Target, a zinc-binding protein from Methanomassiliicoccales: MSEEVDVVICSGYSPGARVLRAAVREASKKERIRMVTVAPALAEIPKAVEEMRALAGRCVVVVDGCEGFCGLQTLMRYGVNPVGKLMLNQYAMVSDKAVQLESEKIVKLVQEARSKCGKA

Starting binder, a nanobody (VHH): QVQLVESGGGLVQPGGSLRLSCAASGFPISSRYQSWVRQAPGEGFEWVSSIAKDRTIYDGDSAKGRFTTSRDDAKNTLYLQMSNLQPEDTGVYYCATIELYENGLFDVSWGQGTQVTVSS

Folding the sequences together gives this model.
């Protein structure tokens, strides 16, 4: 039931955002993850806003890629309190090593979140 | 002990100005990320403006052109200068700080808020 974890990320095309998306994809090879981006809700697309609000009943973590914390800000706007919060290292360039390093952090974050969300 | 205490709220007429203060204790304000967040009656939290450790400012849509965030490290105080206030700006204004740990995990702490009422 609570095996899948929603990983909410900030959208964008900066090097940090590209590392973030790739790292979530790598982590999803090891853990049951649903990647949720915030851009459609920030654009106030009604279906995306509804889906964002629906996260309140799910096991949710946030992974932000810059000190703007736009993933966290969006979740708070829609009344979603994530059980785990991670900020990636700041990267000037995308690299496979950066993606692998951050993916390992995301796997650990998801495992800890699943434990917090799951009960006997 | 981490504490954030907001002050400076009140009743103003449309077009008026207010300056909010957030006195921080238990940590150097320069060591963390801080934000102004507001909540209108019956609505979710809206991120108004944020300031990073290096003083980079991240403004939300509602702040652009009207609100200015600043920080006085010597007084350990965050400020929000609001101008041209409108009834839509009515709400409780909170100061929040984010502690970012070395492993990338982060936590958020809140103040108790100060009421701003803009009535015609």
């Amino acid at each position: 039931m609570s095996e899948e974890v929603d990983v909410v990320i900030c959208s964008g095309y900066s090097p940090g955002a590209r590392v973030l998306r790739a790292a979530v994809r790598e982590a999803s090879k090891k853990e049951r993850i649903r990647m949720v981006t915030v851009a459609p809700a920030l654009a106030e697309i009604p279906k995306a806003v509804e889906e964002m609000r629906a996260l309140a009943g799910r096991c949710v973590v946030v992974v932000d890629g810059c000190e703007g914390f736009c993933g966290l800000q969006t979740l708070m706007r829609y009344g979603v309190n994530p059980v785990g919060k991670l900020m990636l290292n700041q990267y000037a360039m995308v690299s496979d090593k950066a993606v692998q390093l951050e993916s390992e952090k995301i796997v650990k974050l998801v495992q800890e979140a699943r434990s917090k969300c799951g009960k006997a | 002990q981490v504490q954030l205490v907001e002050s400076g709220g009140g009743l103003v007429q449309p077009g008026g100005s207010l300056r909010l203060s957030c006195a921080a204790s238990g940590f150097p304000i320069s060591s963390r990320y801080q934000s102004w967040v507001r909540q209108a009656p019956g609505e979710g939290f809206e991120w108004v403006s944020s300031i990073a450790k290096d003083r980079t400012i991240y403004d939300g849509d509602s702040a652009k052109g009207r609100f200015t965030t600043s920080r006085d490290d010597a007084k350990n105080t965050l400020y929000l200068q609001m101008s041209n206030l409108q009834p839509e700006d009515t709400g409780v204004y909170y100061c929040a700080t984010i502690e970012l740990y070395e492993n990338g995990l982060f936590d958020v702490s809140w103040g108790q808020g100060t009421q701003v009422t803009v009535s015609s």

The site spans a target loop (Glu67, Gly68, Phe69), a helix (Leu72, Gln73, Met76) and a strand (Lys85, Leu86, Met87). The binder's CDR3 lies along that strand, making backbone hydrogen bonds through Gly104 and Phe106. CDR1 and CDR2 face the loop, while framework residues Trp47 and Trp110 rest against the helix. Numbering is sequential along each chain, not by an antibody scheme.

Each variant mutates the current lead, meaning the best binder so far. All structures here are computed, and all outcomes are calculated from their interfaces rather than measured.

Q: What happens on changing tyrosine 33 to phenylalanine and leucine 105 to tyrosine?

A: The predicted effect is neutral, so the starting design stays. In CDR1, Phe33 still touches target Glu67 and Phe69 but, lacking a hydroxyl, loses the hydrogen bonds to Gln73 and the Gly68 backbone. In CDR3, Tyr105 reaches beyond target Leu86 to Leu109 and hydrogen-bonds to Glu112, while binder Val37 picks up target Met76. The gains and losses may cancel.

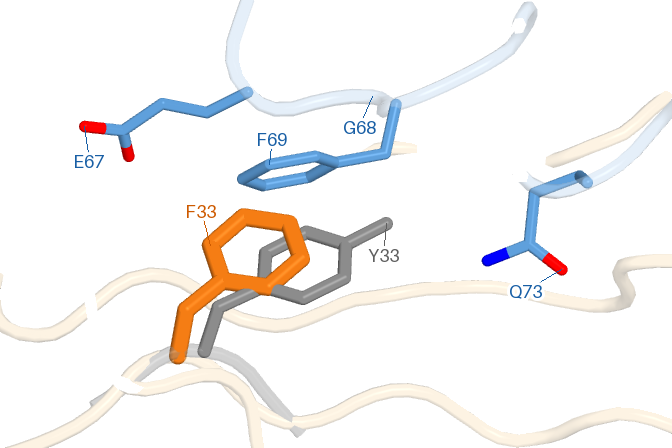
Tyrosine 33 to phenylalanine, with the old side chain gray, the new one orange, and target Glu67, Gly68, Phe69 and Gln73 blue. The close-ups each come from a single predicted structure, whose polar contacts are dashed; the text follows the consensus of the predictions, so the two can differ.

Q: What about leucine 100 to valine and leucine 105 to isoleucine, both in CDR3?

A: This variant ranks better and becomes the current lead. Val100 keeps the contact with target Met87. Ile105 only grazes target Lys85, Leu86 and Leu109, whereas leucine sat against Leu86. These contacts do not explain the gain, though beta-branched residues may suit an extended CDR3.

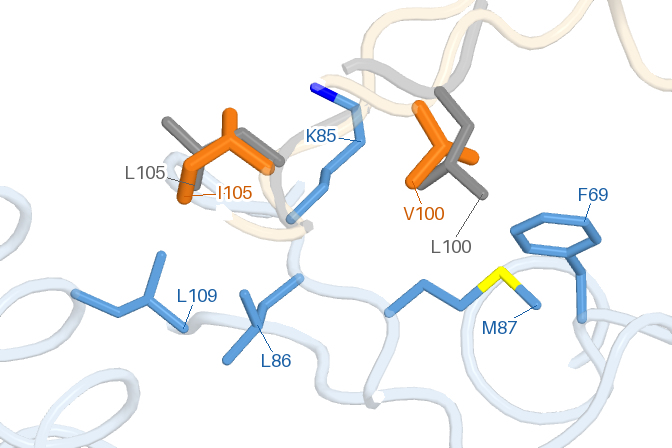
Leucine 100 to valine and leucine 105 to isoleucine, with target Phe69, Leu86 and Met87.

Q: How does glycine 104 to serine fare?

A: It brings a predicted loss and is dropped. Ser104 keeps the backbone hydrogen bond to target Met87, adds contact with Leu86 and Lys105, and hydrogen-bonds to Lys105. The extra contacts cannot account for a loss; perhaps CDR3 needs a backbone shape that glycine adopts more easily.

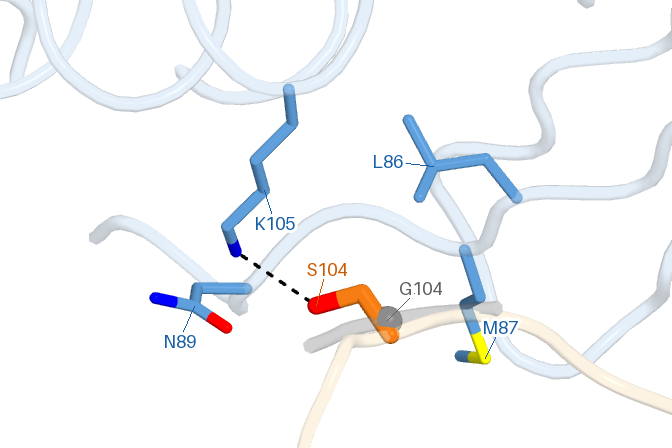
Glycine 104 to serine, beside target Leu86, Met87 and Lys105.

Q: In CDR2, what follows from alanine 52 to lysine and lysine 53 to arginine?

A: The predicted effect is positive, and both mutations join the current lead. Ala52 simply touched target Glu67, and Lys53 had no stable partner; now Lys52 and Arg53 both form salt bridges with it. Glu67 loses a hydrogen bond from binder Tyr33 and contact with binder Tyr58, but is also rid of the nearby negative charge of binder Asp54. Better charge matching probably outweighs the losses.

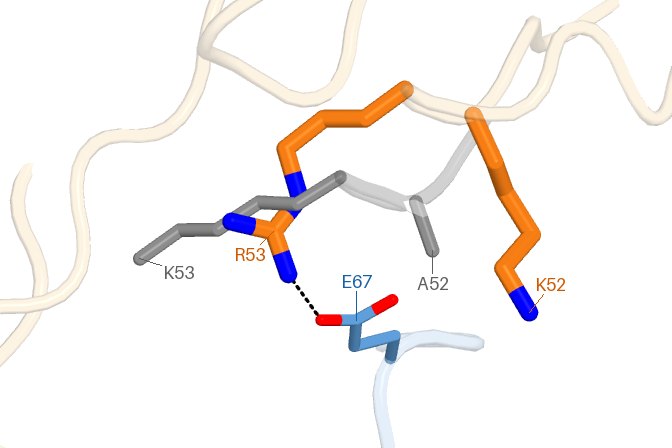
Alanine 52 to lysine and lysine 53 to arginine, with target Glu67.

Q: What comes of tyrosine 33 to proline with lysine 52 to asparagine?

A: The variant ranks worse and is set aside. Pro33 gives up target Phe69, and neutral Asn52 loses the salt bridge to Glu67. Binder Val100 and Val108 also slip away from target Phe69 and Lys85, respectively. Either mutation could be responsible.

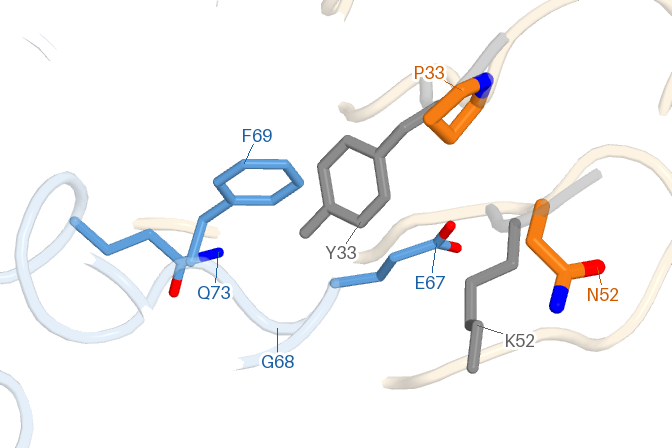
Tyrosine 33 to proline and lysine 52 to asparagine, near target Glu67 and Phe69.

Q: And lysine 52 to asparagine with glycine 104 to leucine?

A: The predicted loss is large, so the current lead stands. The binder cannot be placed reliably, leaving its new contacts unknown. Asparagine removes a charge that paired with target Glu67, and leucine may disturb the backbone pairing with target Met87.

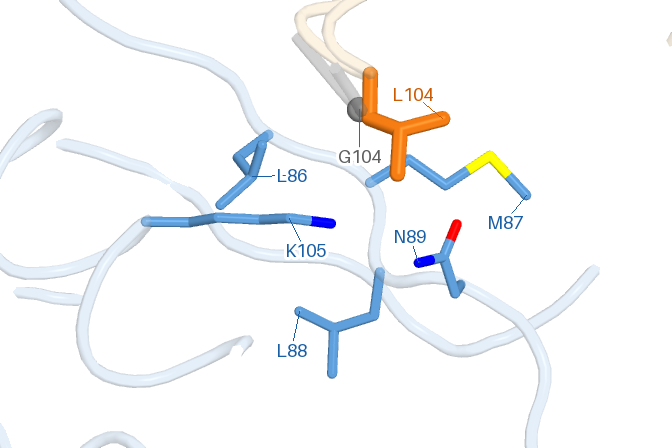
Glycine 104 to leucine, near target Leu86, Met87 and Lys105.

Q: What do glycine 104 to arginine and phenylalanine 106 to tyrosine do?

A: Together they rank far worse and are discarded, with no dependable binding arrangement. Phe106 had nestled among target Phe69, Leu72, Lys85, Leu86 and Met87. A hydroxyl may be costly in that largely nonpolar space, and arginine may fit poorly where glycine met the target strand.

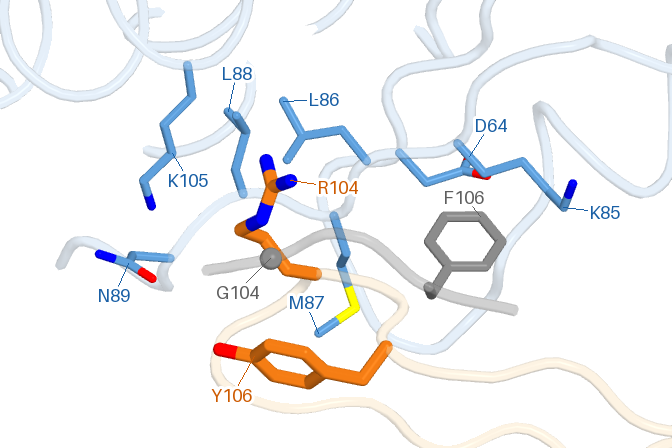
Glycine 104 to arginine and phenylalanine 106 to tyrosine, overlaid on the earlier design's pose, with target Asp64, Lys85, Met87 and Lys105.

Q: How about serine 50 to arginine and isoleucine 98 to serine?

A: The predicted effect is negative, and neither is kept. In CDR2, Ser50 only brushed target Gln73, whereas Arg50 hydrogen-bonds to the Glu67 backbone and lies against Gly68 and Phe69. In CDR3, Ser98 still meets target Phe69, but binder Val108 loses target Lys85. Serine's smaller nonpolar surface may cost more than arginine adds.

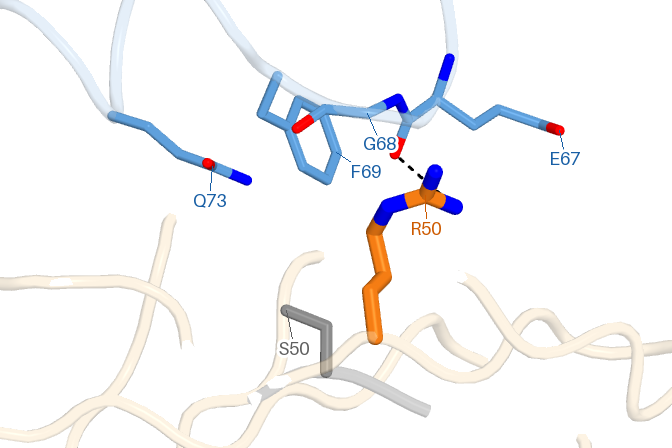
Serine 50 to arginine, with target Glu67, Gly68, Phe69 and Gln73.

Q: What results from valine 100 to methionine and phenylalanine 106 to tryptophan?

A: A large predicted loss leaves the current lead in place. The original side chains both touched target Phe69 and Met87, and enlarging them together may overcrowd this shared patch. The modelled placement is too uncertain to confirm that.

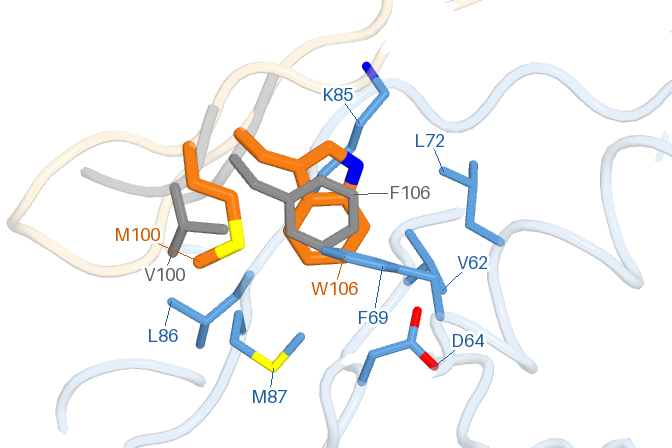
Valine 100 to methionine and phenylalanine 106 to tryptophan, near target Phe69, Leu72 and Met87.

Q: Suppose we change tyrosine 33 to arginine and phenylalanine 106 to glutamate?

A: This variant ranks far worse and is dropped. No trustworthy complex emerges. Both mutations replace aromatic rings that touched target Phe69 with charged groups, and burying glutamate in phenylalanine's hydrophobic surroundings is likely to be unfavorable.

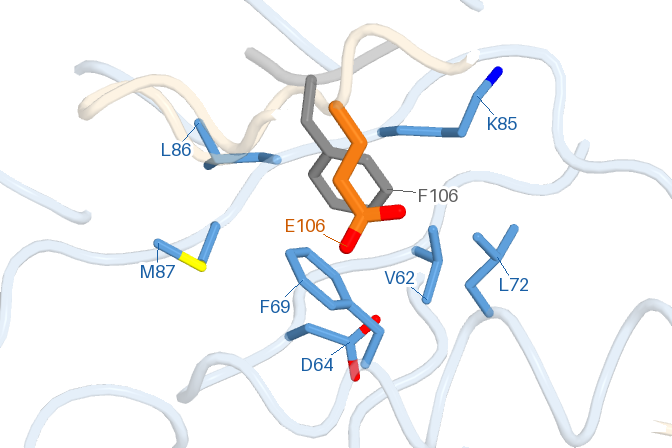
Phenylalanine 106 to glutamate, overlaid on the earlier design's pose, with target Phe69, Leu72 and Lys85.

Q: What is the effect of isoleucine 98 to phenylalanine with valine 100 to glutamate?

A: The predicted effect is strongly negative, so neither carries forward. Ile98 and Val100 had covered target Phe69, with Val100 also reaching Met87. Added bulk and charge may both suit that greasy surface poorly, although the binder's position is unresolved.

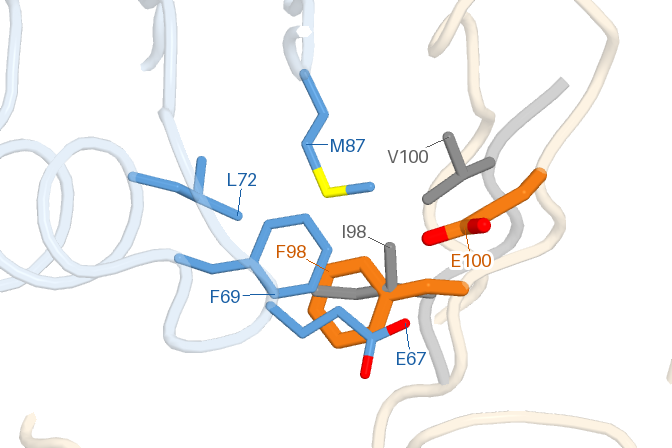
Isoleucine 98 to phenylalanine and valine 100 to glutamate, overlaid on the earlier design's pose, with target Phe69 and Met87.

Q: Where do tyrosine 33 to asparagine and isoleucine 105 to threonine leave the design?

A: It ranks about level, and the current lead is retained. Asn33 leaves target Phe69 and just skims Glu67, and binder Val100 also loses Phe69. Thr105, beta-branched like isoleucine, stays lightly against target Lys85 and Leu86. Apparently these positions tolerate smaller polar residues, at least together.

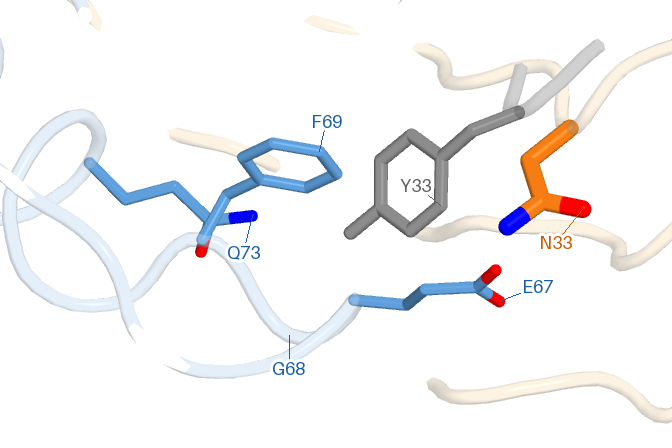
Tyrosine 33 to asparagine, near target Glu67, Phe69 and Gln73.

Q: What about isoleucine 98 to phenylalanine with aspartate 107 to glutamate?

A: The pair gives a large predicted loss and is rejected. Phe98 still contacts target Phe69. In CDR3, the longer Glu107 turns a faint contact with target Lys85 into a salt bridge, and binder Tyr58 regains target Glu67. The contacts leave the loss unexplained. Both variants carrying Phe98 fare badly, which casts suspicion on its bulk without isolating it.

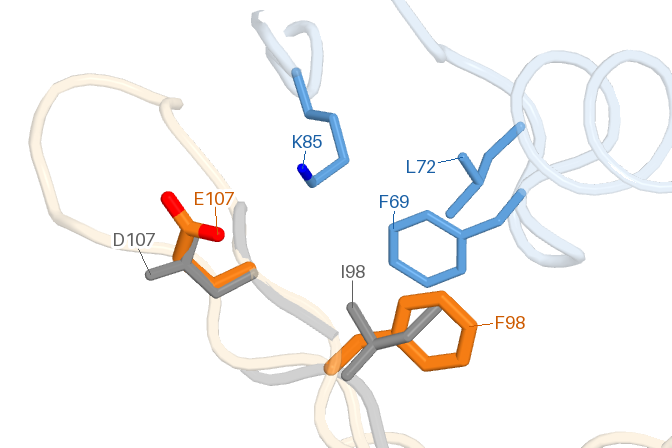
Isoleucine 98 to phenylalanine and aspartate 107 to glutamate, with target Phe69, Leu72 and Lys85.

Q: How do phenylalanine 106 to alanine and valine 108 to tyrosine fare?

A: They rank far worse and are not kept. Alanine removes the ring that sat between the target's loop, helix and strand, while tyrosine adds bulk where Val108 met target Lys85. With no reliable structure, an unfilled hydrophobic space is only a plausible explanation.

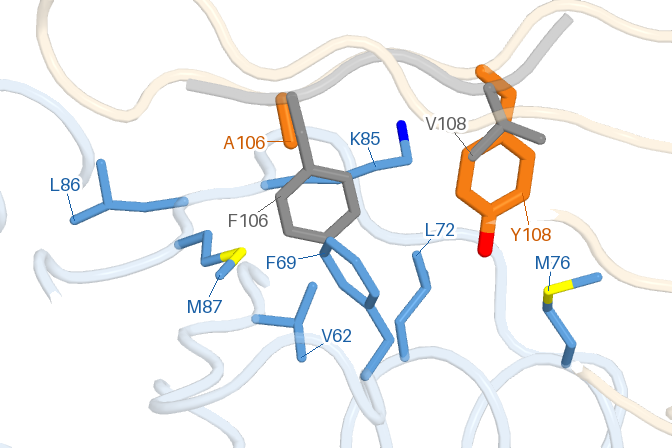
Phenylalanine 106 to alanine and valine 108 to tyrosine, near target Phe69, Leu72, Met76 and Lys85.

Q: What follows from tyrosine 33 to leucine and isoleucine 105 to proline?

A: The predicted effect is strongly negative, and the current lead stays. Leu33 touches target Glu67 instead of Phe69, Pro105 rests on target Leu86, and binder Val108 loses target Lys85. Proline restricts the backbone, so it may strain the CDR3 segment that pairs with the target strand.

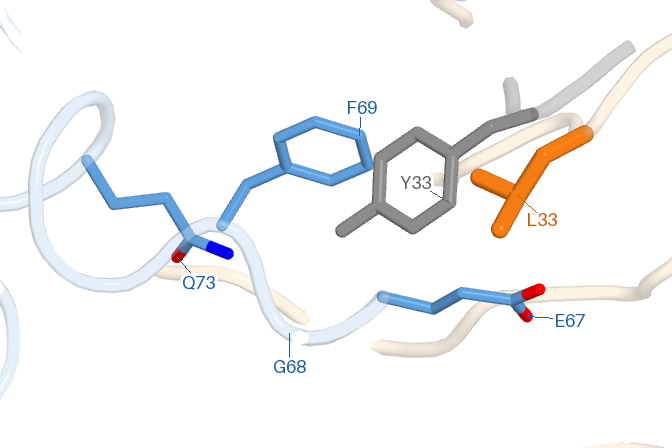
Tyrosine 33 to leucine, near target Glu67, Phe69 and Gln73.

Q: What does glutamine 34 to methionine do in CDR1?

A: It yields a predicted gain and enters the current lead. Neither residue makes lasting contact with the target, so the benefit appears indirect. This position usually points into a nanobody's core, where nonpolar methionine may support CDR1 better than glutamine.

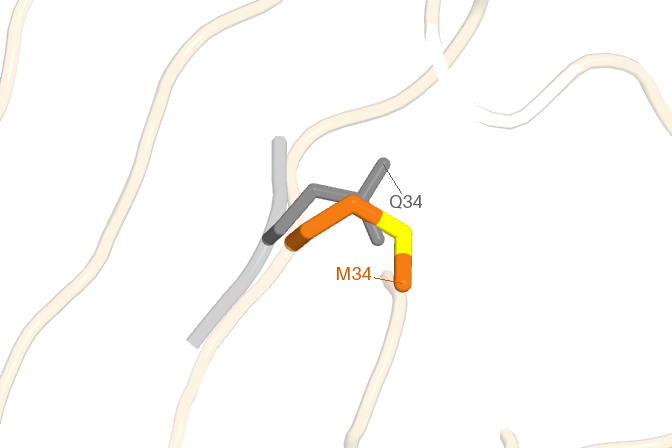
Glutamine 34 to methionine, with no target residue near enough to draw.

Q: What happens with glycine 104 to serine plus isoleucine 105 to valine?

A: The variant ranks far worse and is set aside. Ser104 again keeps the backbone bond to target Met87 while adding contact with Leu86 and a hydrogen bond to Lys105. Binder Val105 only grazes the target strand, and binder Val100 loses target Phe69. Serine's earlier loss on its own suggests that it contributes here too.

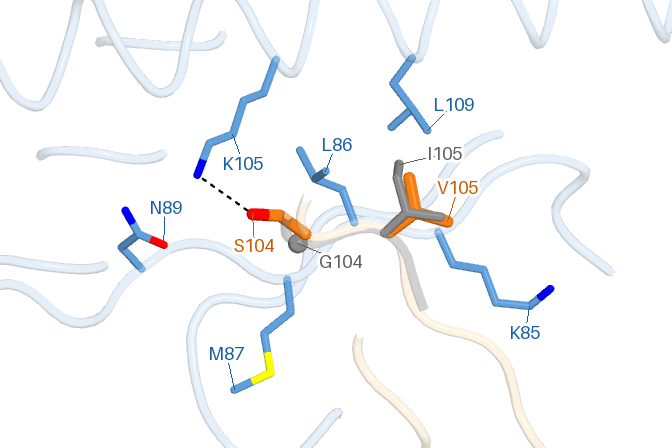
Glycine 104 to serine and isoleucine 105 to valine, with target Lys85, Leu86, Met87 and Lys105.

Q: And lysine 52 to alanine with isoleucine 105 to leucine?

A: Restoring these starting residues brings a large predicted loss, so neither is adopted. Ala52 cannot form the salt bridge to target Glu67, while Leu105 settles against target Leu86. Binder Val37 and Tyr58 gain contact with target Met76 and Gly68, respectively, but binder Phe45 loses its packing against target Met76 and its backbone hydrogen bonds to Met76 and Arg77. The lost charge pair and framework contacts may both matter.

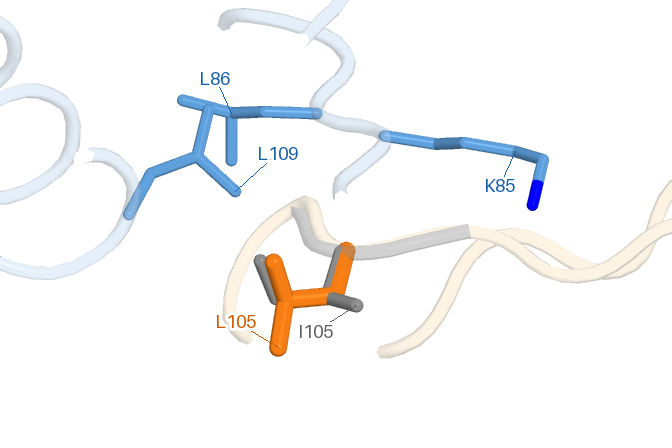
Isoleucine 105 to leucine, with target Lys85, Leu86 and Leu109.

The best design overall carries glutamine 34 to methionine, alanine 52 to lysine, lysine 53 to arginine, leucine 100 to valine and leucine 105 to isoleucine. It ranks far better than the start, and its interface is predicted with confidence.

Final binder: QVQLVESGGGLVQPGGSLRLSCAASGFPISSRYMSWVRQAPGEGFEWVSSIKRDRTIYDGDSAKGRFTTSRDDAKNTLYLQMSNLQPEDTGVYYCATIEVYENGIFDVSWGQGTQVTVSS

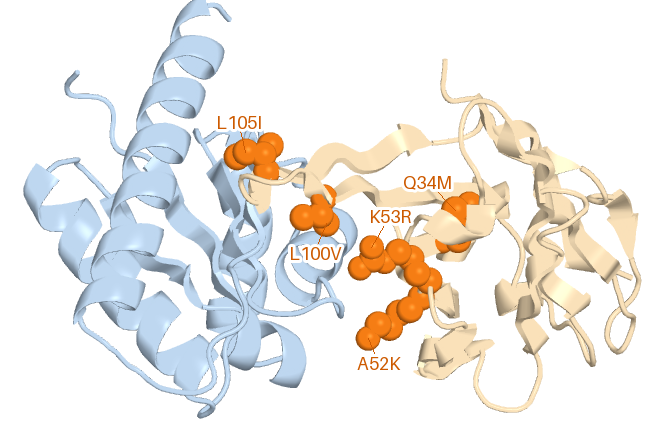
The whole final complex, with the target pale blue, the binder pale orange and side chains that differ from the start as orange spheres.

Against this target, the predictions favor a CDR3 that pairs with the target strand, through backbone hydrogen bonds from binder Gly104 to Met87 and from binder Phe106 to Lys85. They favor phenylalanine at 106 among target Phe69, Leu72 and Met87, flanked by compact nonpolar side chains at binder positions 98, 100 and 108. Positive side chains at 52 and 53 complement target Glu67, and the framework aromatics Phe45, Trp47 and Trp110 cover the target helix around Met76. Methionine is preferred to glutamine at binder position 34, away from the interface.

Binder positions 33 and 105 allow some latitude: tyrosine and isoleucine are retained, but asparagine and threonine together rank about as well. The predictions argue against replacing Gly104, even with serine. Judging from paired mutations only, they also discourage replacing Phe106, removing the charge at 52, putting phenylalanine at 98, adding a long or charged side chain at 100, and placing proline at 33 or 105. An added hydrogen bond or salt bridge does not by itself ensure a predicted gain.